# Nanobody side chains at a helical face of a Collinsella UPF0102 protein

The surface covered by the binder comprised two helical segments, with adjoining loops and strands, of the UPF0102 protein CSV91_03480 from Collinsella. The binder was a 121-residue nanobody. All structures and outcomes were computed from models of the interface, and none was measured.

Target sequence: MSAASKKSKTQQLKERWENGELDCGVMTPEFIKGLSPRELGMLGELITIDYFNERGYTLLEQGYRCTEGEADLVLLDELDDVVVMAEVKTRRVALDCNTRVFPEEAVDAQKQRRYRRIASCYLMEHYPLKAIRFDAVGVTIRGGHIAEIEHQYNAFDWQVS

Starting nanobody: QVQLVESGGALVQPGGSLRLSCAASGFTVSSYNMRWYRQAPGKEREWVAYILRIGGYPSYEDSVKGRFTISRDDARNTVYLQMNSLKPEDTAVYYCAKIGFSRRGSEVDSWGQGTQVTVSS

Predicted structure:
């Protein structure tokens, strides 16, 4: 229907991140613990964007939506000239916990088919891109300001004709 | 006013160690990704290491992996490069860089003045 007249908490978090307002004095364990699931997911996406940017990717979309569903991140791998759709899973853990978040343990066949349909929507909208890759990223935030990233390159195959 | 001041460069023998420091002012280092670069005589400036603003996930150029460590002291607003097992090929001016936000990938927003590292017998 209509957009809300006020910015959502996730949009507010994103703006603070982009403006350099989330320093270590703000990013305390209490701050992270207080994030809603949506805010935690946004933070994980923002961390992942930093990770990809440092590896020569360009962000094309965050939260791409089409009739087939949603993709967390759409990026261009500038070196290989390949569009990448990346799914991001984020968890917060205590500083002394050794648990890691791996990318979704398995992207089952139903999820893979949905992602392929979403990717098809994107490619139809952005001719002449012909290649696409699906990546999965696990982000573990320990305490307040330590992030560990597990990146599964090319998590499953997809070819677009 | 953003400033980055590198220090700790010196003349050392092969196999030696140095710790470079990058003291930042005008911004908080934990709010931005930070990188070290180096430039050898007659060569282009090249990336050496980065640390994401949320720490714990640094990365390194292949020739320095296992020998160099980037770190950050948020209380001192300072980034470090610990360089071990130095080789003559590591001779360069080393620069600290603040990374800005861009849809087109990471861009250096500000450079330091550099600190000279010379590895020679």
């Amino acid at each position: 229907m209509s957009a809300a007249s006020k910015k959502s908490k996730t949009q507010q978090l994103k703006e603070r991140w982009e403006n350099g307002e989330l320093d270590c004095g703000v990013m305390t364990p209490e701050f992270i613990k207080g994030l809603s699931p949506r805010e935690l997911g946004m933070l994980g996406e923002l961390i992942t964007i930093d990770y990809f940017n440092e590896r020569g990717y360009t962000l094309l979309e965050q939260g791409y939506r089409c009739t087939e569903g949603e993709a967390d991140l759409v990026l261009l791998d500038e070196l290989d000239d390949v569009v990448v759709m990346a799914e991001v899973k984020t968890r917060r853990v205590a500083l002394d916990c050794n648990t890691r978040v791996f990318p979704e343990e398995a992207v089952d066949a139903q999820k893979q088919r949905r992602y392929r349909r979403i990717a098809s929507c994107y490619l139809m909208e952005h001719y002449p891109l012909k290649a696409i890759r699906f990546d999965a990223v696990g982000v573990t935030i320990r305490g307040g300001h330590i992030a560990e990233i597990e990146h599964q390159y090319n998590a499953f195959d997809w070819q677009v004709s | 006013q953003v400033q980055l001041v590198e220090s700790g460069g010196a003349l050392v023998q092969p196999g030696g160690s140095l710790r470079l420091s990058c003291a930042a002012s005008g911004f908080t280092v934990s709010s931005y990704n930070m990188r070290w670069y180096r430039q050898a005589p007659g060569k282009e400036r090249e990336w050496v290491a980065y640390i994401l603003r949320i720490g714990g996930y640094p990365s390194y150029e292949d020739s320095v992996k296992g020998r160099f460590t980037i770190s950050r002291d948020d209380a001192r607003n300072t980034v470090y490069l610990q360089m071990n097992s130095l080789k003559p090929e590591d001779t360069a001016v080393y620069y600290c860089a603040k990374i800005g936000f861009s849809r087109r990938g990471s861009e250096v927003d500000s450079w330091g003045q550099g600190t000279q590292v010379t590895v020679s017998s």

Numbering ran sequentially along each chain, without an antibody scheme. Each candidate was made from and compared with the incumbent, the best design at that point. Residues belong to the nanobody unless assigned to the target.

## CDR1, CDR2 and the flanking target backbone

The first candidate combined G55S, S59Y and R103K. G55 had formed backbone hydrogen bonds with target H145 and A147, S59 had grazed target R55, and R103 had bonded to the backbone of target L59 and L60. The set was computed to be highly unfavorable. No reliable binding mode emerged, and no single change could be blamed.

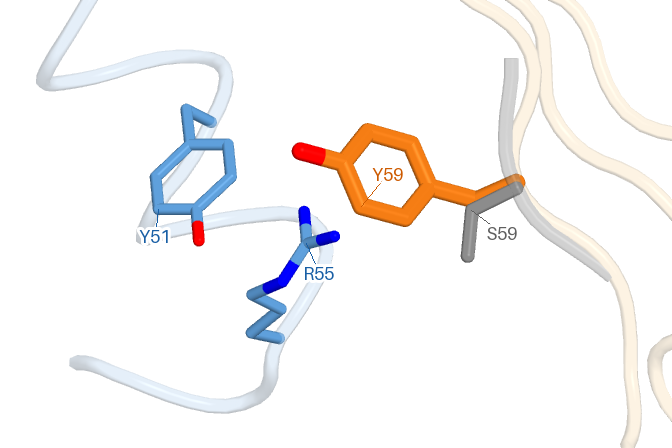
S59Y overlaid on the incumbent's pose near target Y51 and R55, with the old side chain gray, the new one orange and target residues blue. These views use one predicted model apiece and draw its polar contacts as dashes; the description keeps to bonds found in a majority of the models.

S30I replaced a CDR1 serine that rested against target C24 and hydrogen-bonded to its backbone. Predicted affinity fell sharply. The complex was uncertain, but isoleucine lacks a hydroxyl and may have been too bulky beside this loop.

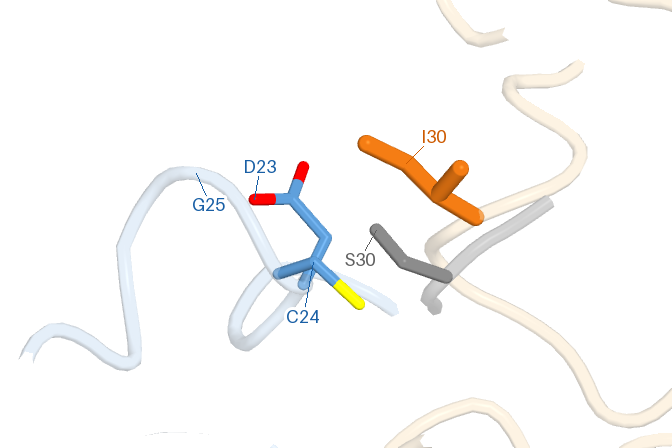
S30I beside target D23, C24 and G25.

R53H, G55L and E107G came next. R53 had paired with target D50 and engaged target W17 through packing and a backbone bond, G55 had bonded to target H145 and A147, and E107 had no persistent partner. The candidate ranked far lower and could not be placed reliably. Histidine, shorter and mostly uncharged, probably could not reproduce the salt bridge, although its effect was not isolated.

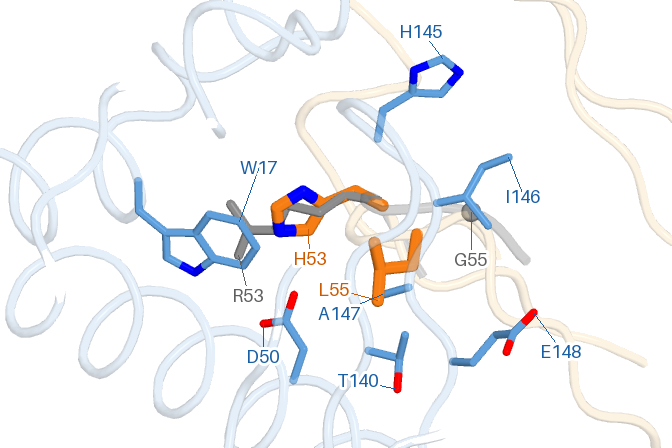
G55L and R53H on the incumbent's pose, near target W17, D50, H145 and A147.

Another candidate joined R53K and G55P with S31T, at a serine that lay against target G20 and bonded to its backbone. The combination was predicted to be severely damaging, and its geometry was unresolved. Lysine offers fewer hydrogen bonds than arginine and proline lacks a backbone NH, so either might have contributed.

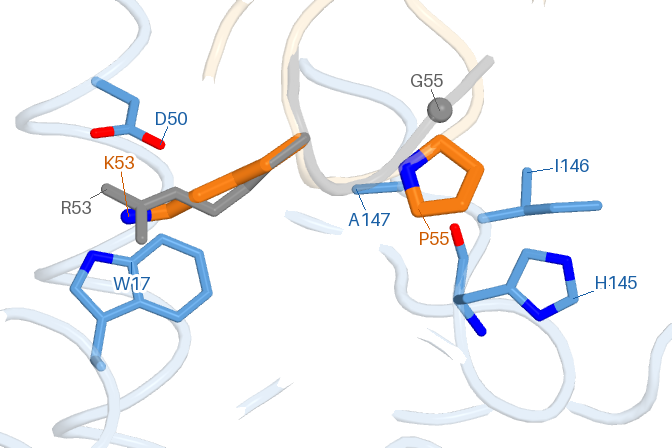
R53K and G55P on the incumbent's pose, near target W17, D50, H145 and A147.

S31T was then made alone, at the same contact with target G20. It ranked lower, with no dependable pose. Because threonine retains a hydroxyl, its added methyl branch was the likely difficulty.

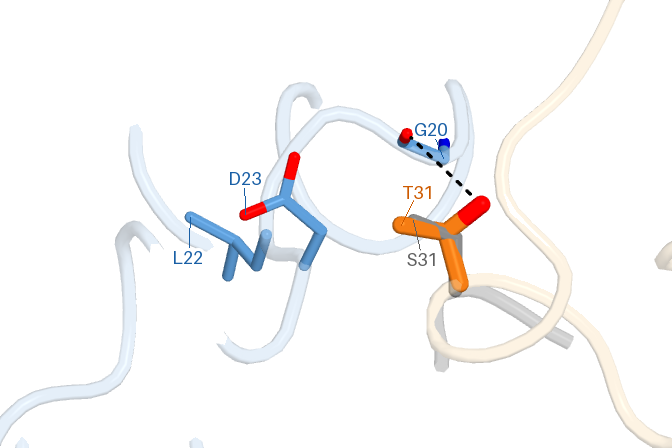
S31T beside target G20, L22 and D23.

S30Y, R35N and R104L respectively altered the serine at target C24, an arginine salt-bridged to target E54, and an arginine brushing target Y57 and T58. Together they were predicted to be strongly deleterious. The model settled on no clear arrangement; crowding at the loop and loss of the charge pair were both plausible causes.

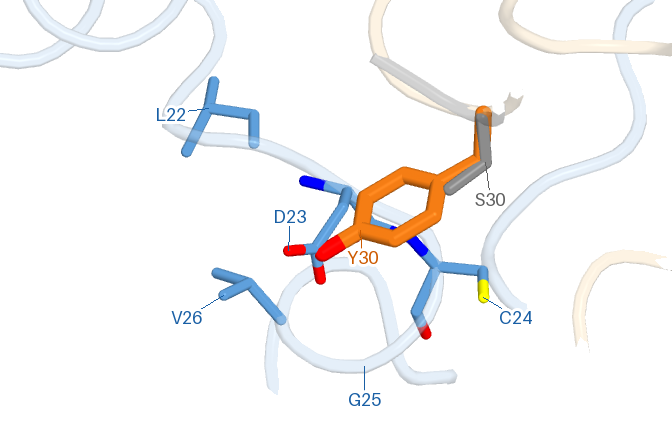
S30Y on the incumbent's pose, near target L22 through V26.

S31Y put an aromatic ring in place of the serine bonded to target G20. A large drop in predicted affinity followed. New contacts could not be assigned, but alongside S31T the result suggested little room for anything larger than serine.

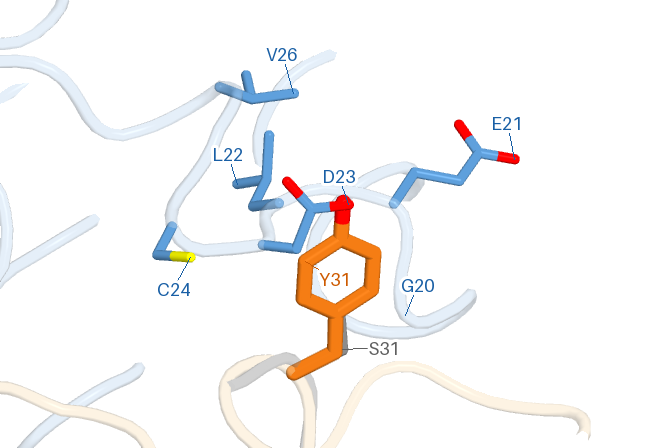
S31Y on the incumbent's pose, near target G20 through C24.

## CDR2 and CDR3 along the acidic helix

Y50L removed a tyrosine that leaned on target E54 and hydrogen-bonded to target R55. The change was computed to be unfavorable and left the binding mode in doubt. Those contacts may have mattered with the starting sequence around them.

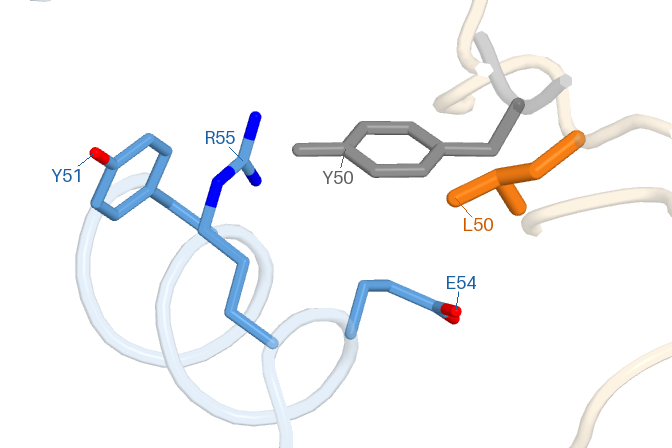
Y50L beside target Y51, E54 and R55.

S59F enlarged a serine that only skimmed target R55. It ranked far lower, without a trustworthy pose, and the starting design remained the incumbent. So faint an original contact did not explain the loss, although the result with S59Y was also consistent with aromatic bulk fitting poorly.

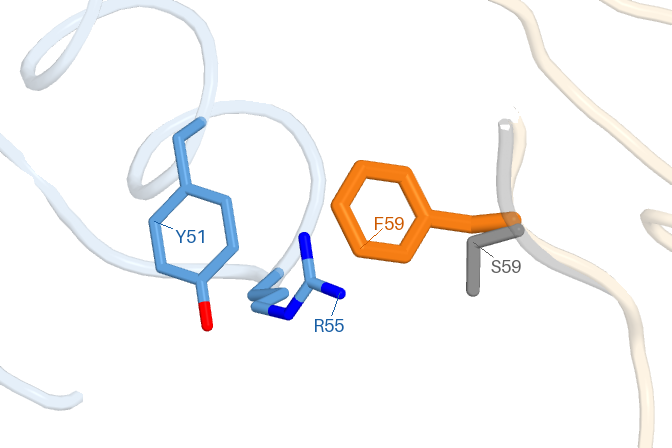
S59F on the incumbent's pose, near target Y51 and R55.

Y57M was paired with S102G. Y57 had lain against target Y51, E148 and I149 and bonded to the backbone of the last, while S102 had scarcely reached target N53. Predicted affinity rose greatly, and this candidate became the incumbent. M57 merely grazed target A147, but the G102 backbone bonded to target N53, and F101 gained packing against target L46. Glycine may have let CDR3 settle closer, or flexible methionine may have eased the fit of CDR2; the two were not separated.

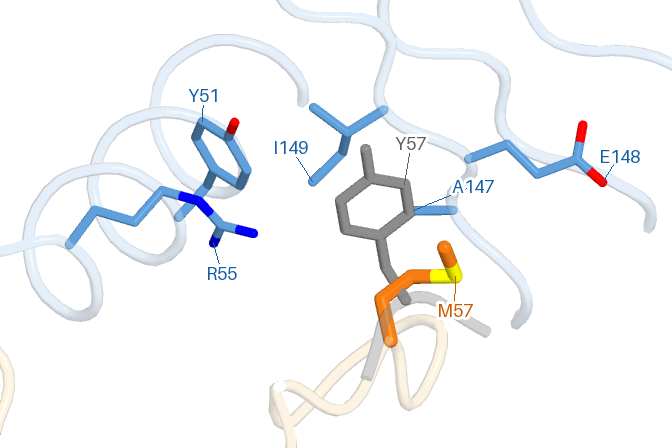
Y57M among target Y51, A147, E148 and I149.

G55I and R103P followed. G55 now made only light contact with target H145 through A147, whereas R103 bonded to the backbone of target L59 and L60 and packed against the latter. The pair was predicted to be very damaging. I55 met target I47 and A147, but P103 only brushed target T58, and N33 lost its packing against target D50 and E54. Losing the backbone bonds at position 103 plausibly outweighed new contacts, including those of S31 and I54 with target L22.

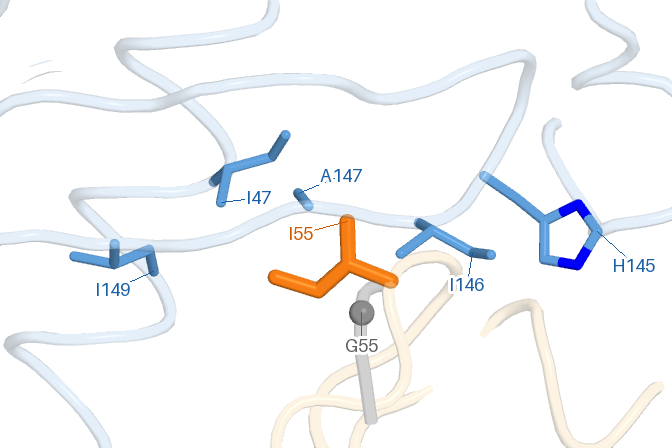
G55I among target I47, H145, A147 and I149.

S31N and G105P changed the serine at target G20 and a glycine lightly touching target N53, Y57 and T58. This candidate ranked far lower, and its placement was indeterminate. Asparagine may have crowded the target loop, or proline may have distorted CDR3.

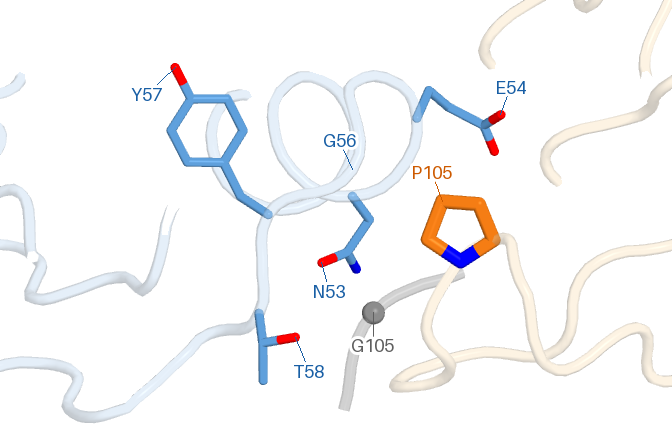
G105P on the incumbent's pose, near target N53, Y57 and T58.

## Around target D50 and E54

I99N introduced an amide where isoleucine had just reached target E54. Predicted affinity fell. N99 hydrogen-bonded to that glutamate and S106 gained a backbone bond with target N53, but Y32 lost its packing against target G20, as did F101 against target L46. The added polar bonds apparently did not repay the lost aromatic packing.

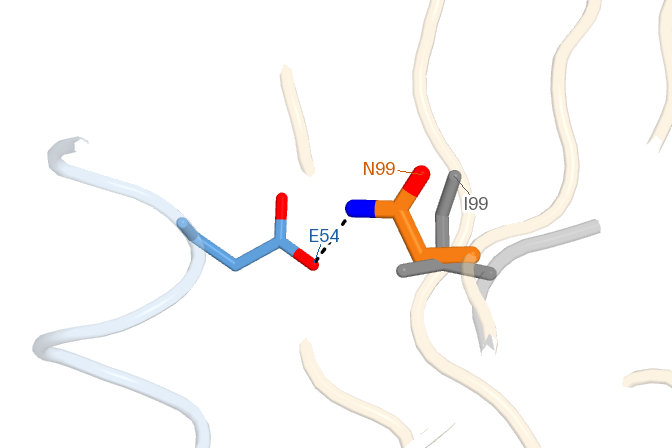
I99N beside target E54.

S30G and L52Y replaced the serine bonded to target C24 and a leucine seated on target D50, Y51 and E54. They were computed to be markedly unfavorable. Y52 kept that seat and added a bond to target R55, but G30 only skimmed target L22 and D23, and N33 lost its packing against the helix. Either the missing hydroxyl or the larger ring could have been responsible.

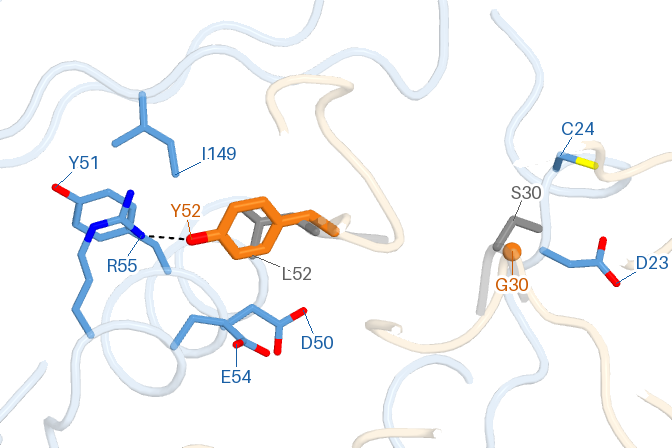
L52Y and S30G with target D23, C24, D50, Y51, E54 and R55.

Y50G, G55I and I99T were made together. Y50 had engaged target E54 and R55, while G55 had lightly touched target H145 through A147, and I99 target E54. The set was predicted to be beneficial and was carried forward. I55 packed against target A147, and G50 and T99 only grazed target E54. N33 switched its hydrogen bond from target E54 to D50, S31 gained one to the backbone of target L22, and I54 traded target I47 for W17. Removing the tyrosine perhaps allowed this adjustment. The result also cast suspicion on R103P in the earlier pairing with G55I, although the backgrounds differed.

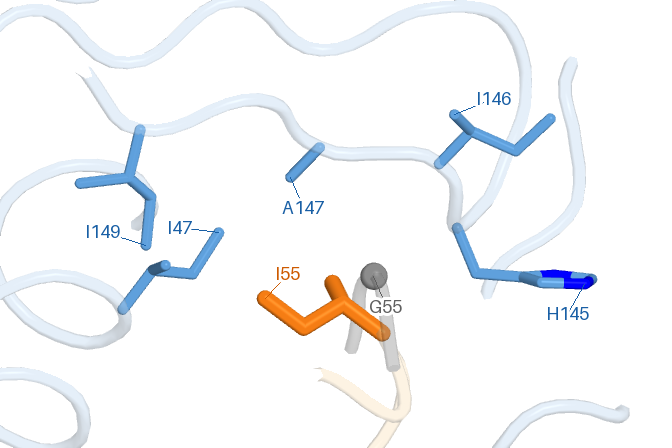
G55I near target I47 and H145 through A147.

N33R and R53F altered two partners of target D50: the asparagine hydrogen-bonded to it, and the salt-bridging arginine that also held target W17. Predicted affinity dropped steeply, and no credible complex was obtained. An arginine at position 33 apparently could not substitute for the one removed, although either change might have been harmful alone.

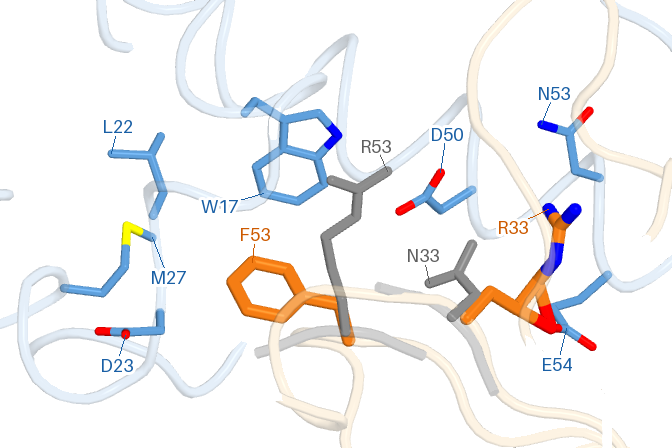
N33R and R53F with target W17, D50, N53 and E54.

L52I exchanged the leucine on target D50, Y51 and E54 for its isomer. The candidate ranked higher and became the incumbent. I52 kept the same partners, and N33 regained packing against target E54, suggesting that the shifted branch improved the local fit without added bulk.

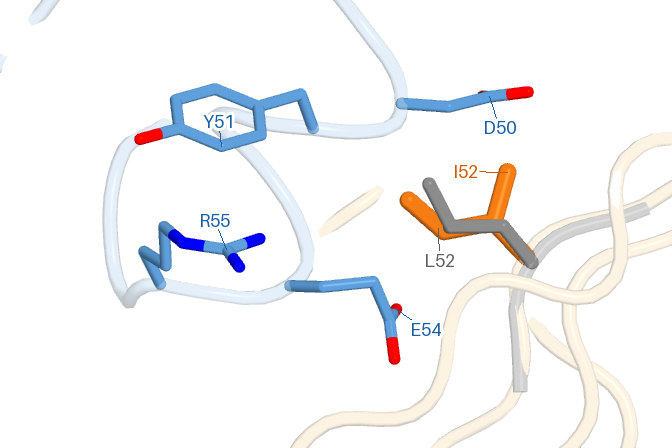
L52I beside target D50, Y51, E54 and R55.

## The interface as a whole

The best design carried Y50G, L52I, G55I, Y57M, I99T and S102G. It ranked far above the start, and its interface was predicted with confidence.

Final nanobody: QVQLVESGGALVQPGGSLRLSCAASGFTVSSYNMRWYRQAPGKEREWVAGIIRIIGMPSYEDSVKGRFTISRDDARNTVYLQMNSLKPEDTAVYYCAKTGFGRRGSEVDSWGQGTQVTVSS

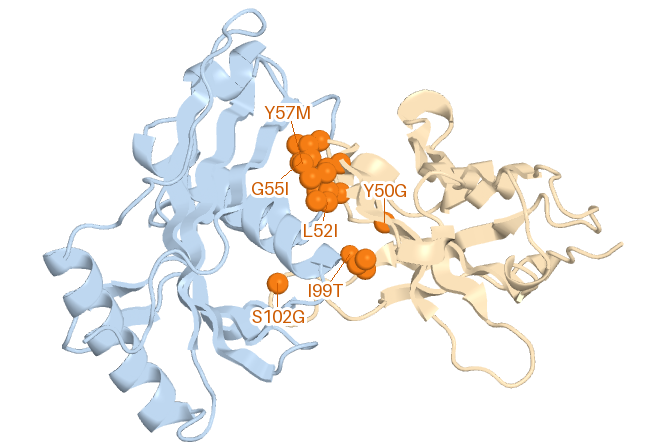
The final complex, with the target pale blue, the binder pale orange and side chains differing from the start as orange spheres.

The predictions favored serines at positions 30 and 31, bonded to the backbone of the target loop from G20 to C24. They also favored retaining polar and basic partners for the acidic helix: N33 and R53 at target D50, and R35 at target E54. Nonpolar packing surrounded these bonds, with I52 on the helix, I54 and F101 at target W17, I55 at target A147, and M57 ultimately at target Y51 and I149. In CDR3, G102 lay beside R103, which held the backbone of target L60 and paired with target E61.

The predictions disfavored larger residues at 30 and 31, aromatic rings at 59, leucine at 50, asparagine at 99, and every combination that replaced R53 or R103. Support for the new residues at 50, 55, 57, 99 and 102 came only from combined changes. Candidates that gained a hydrogen bond did not necessarily rank higher when established packing was lost elsewhere.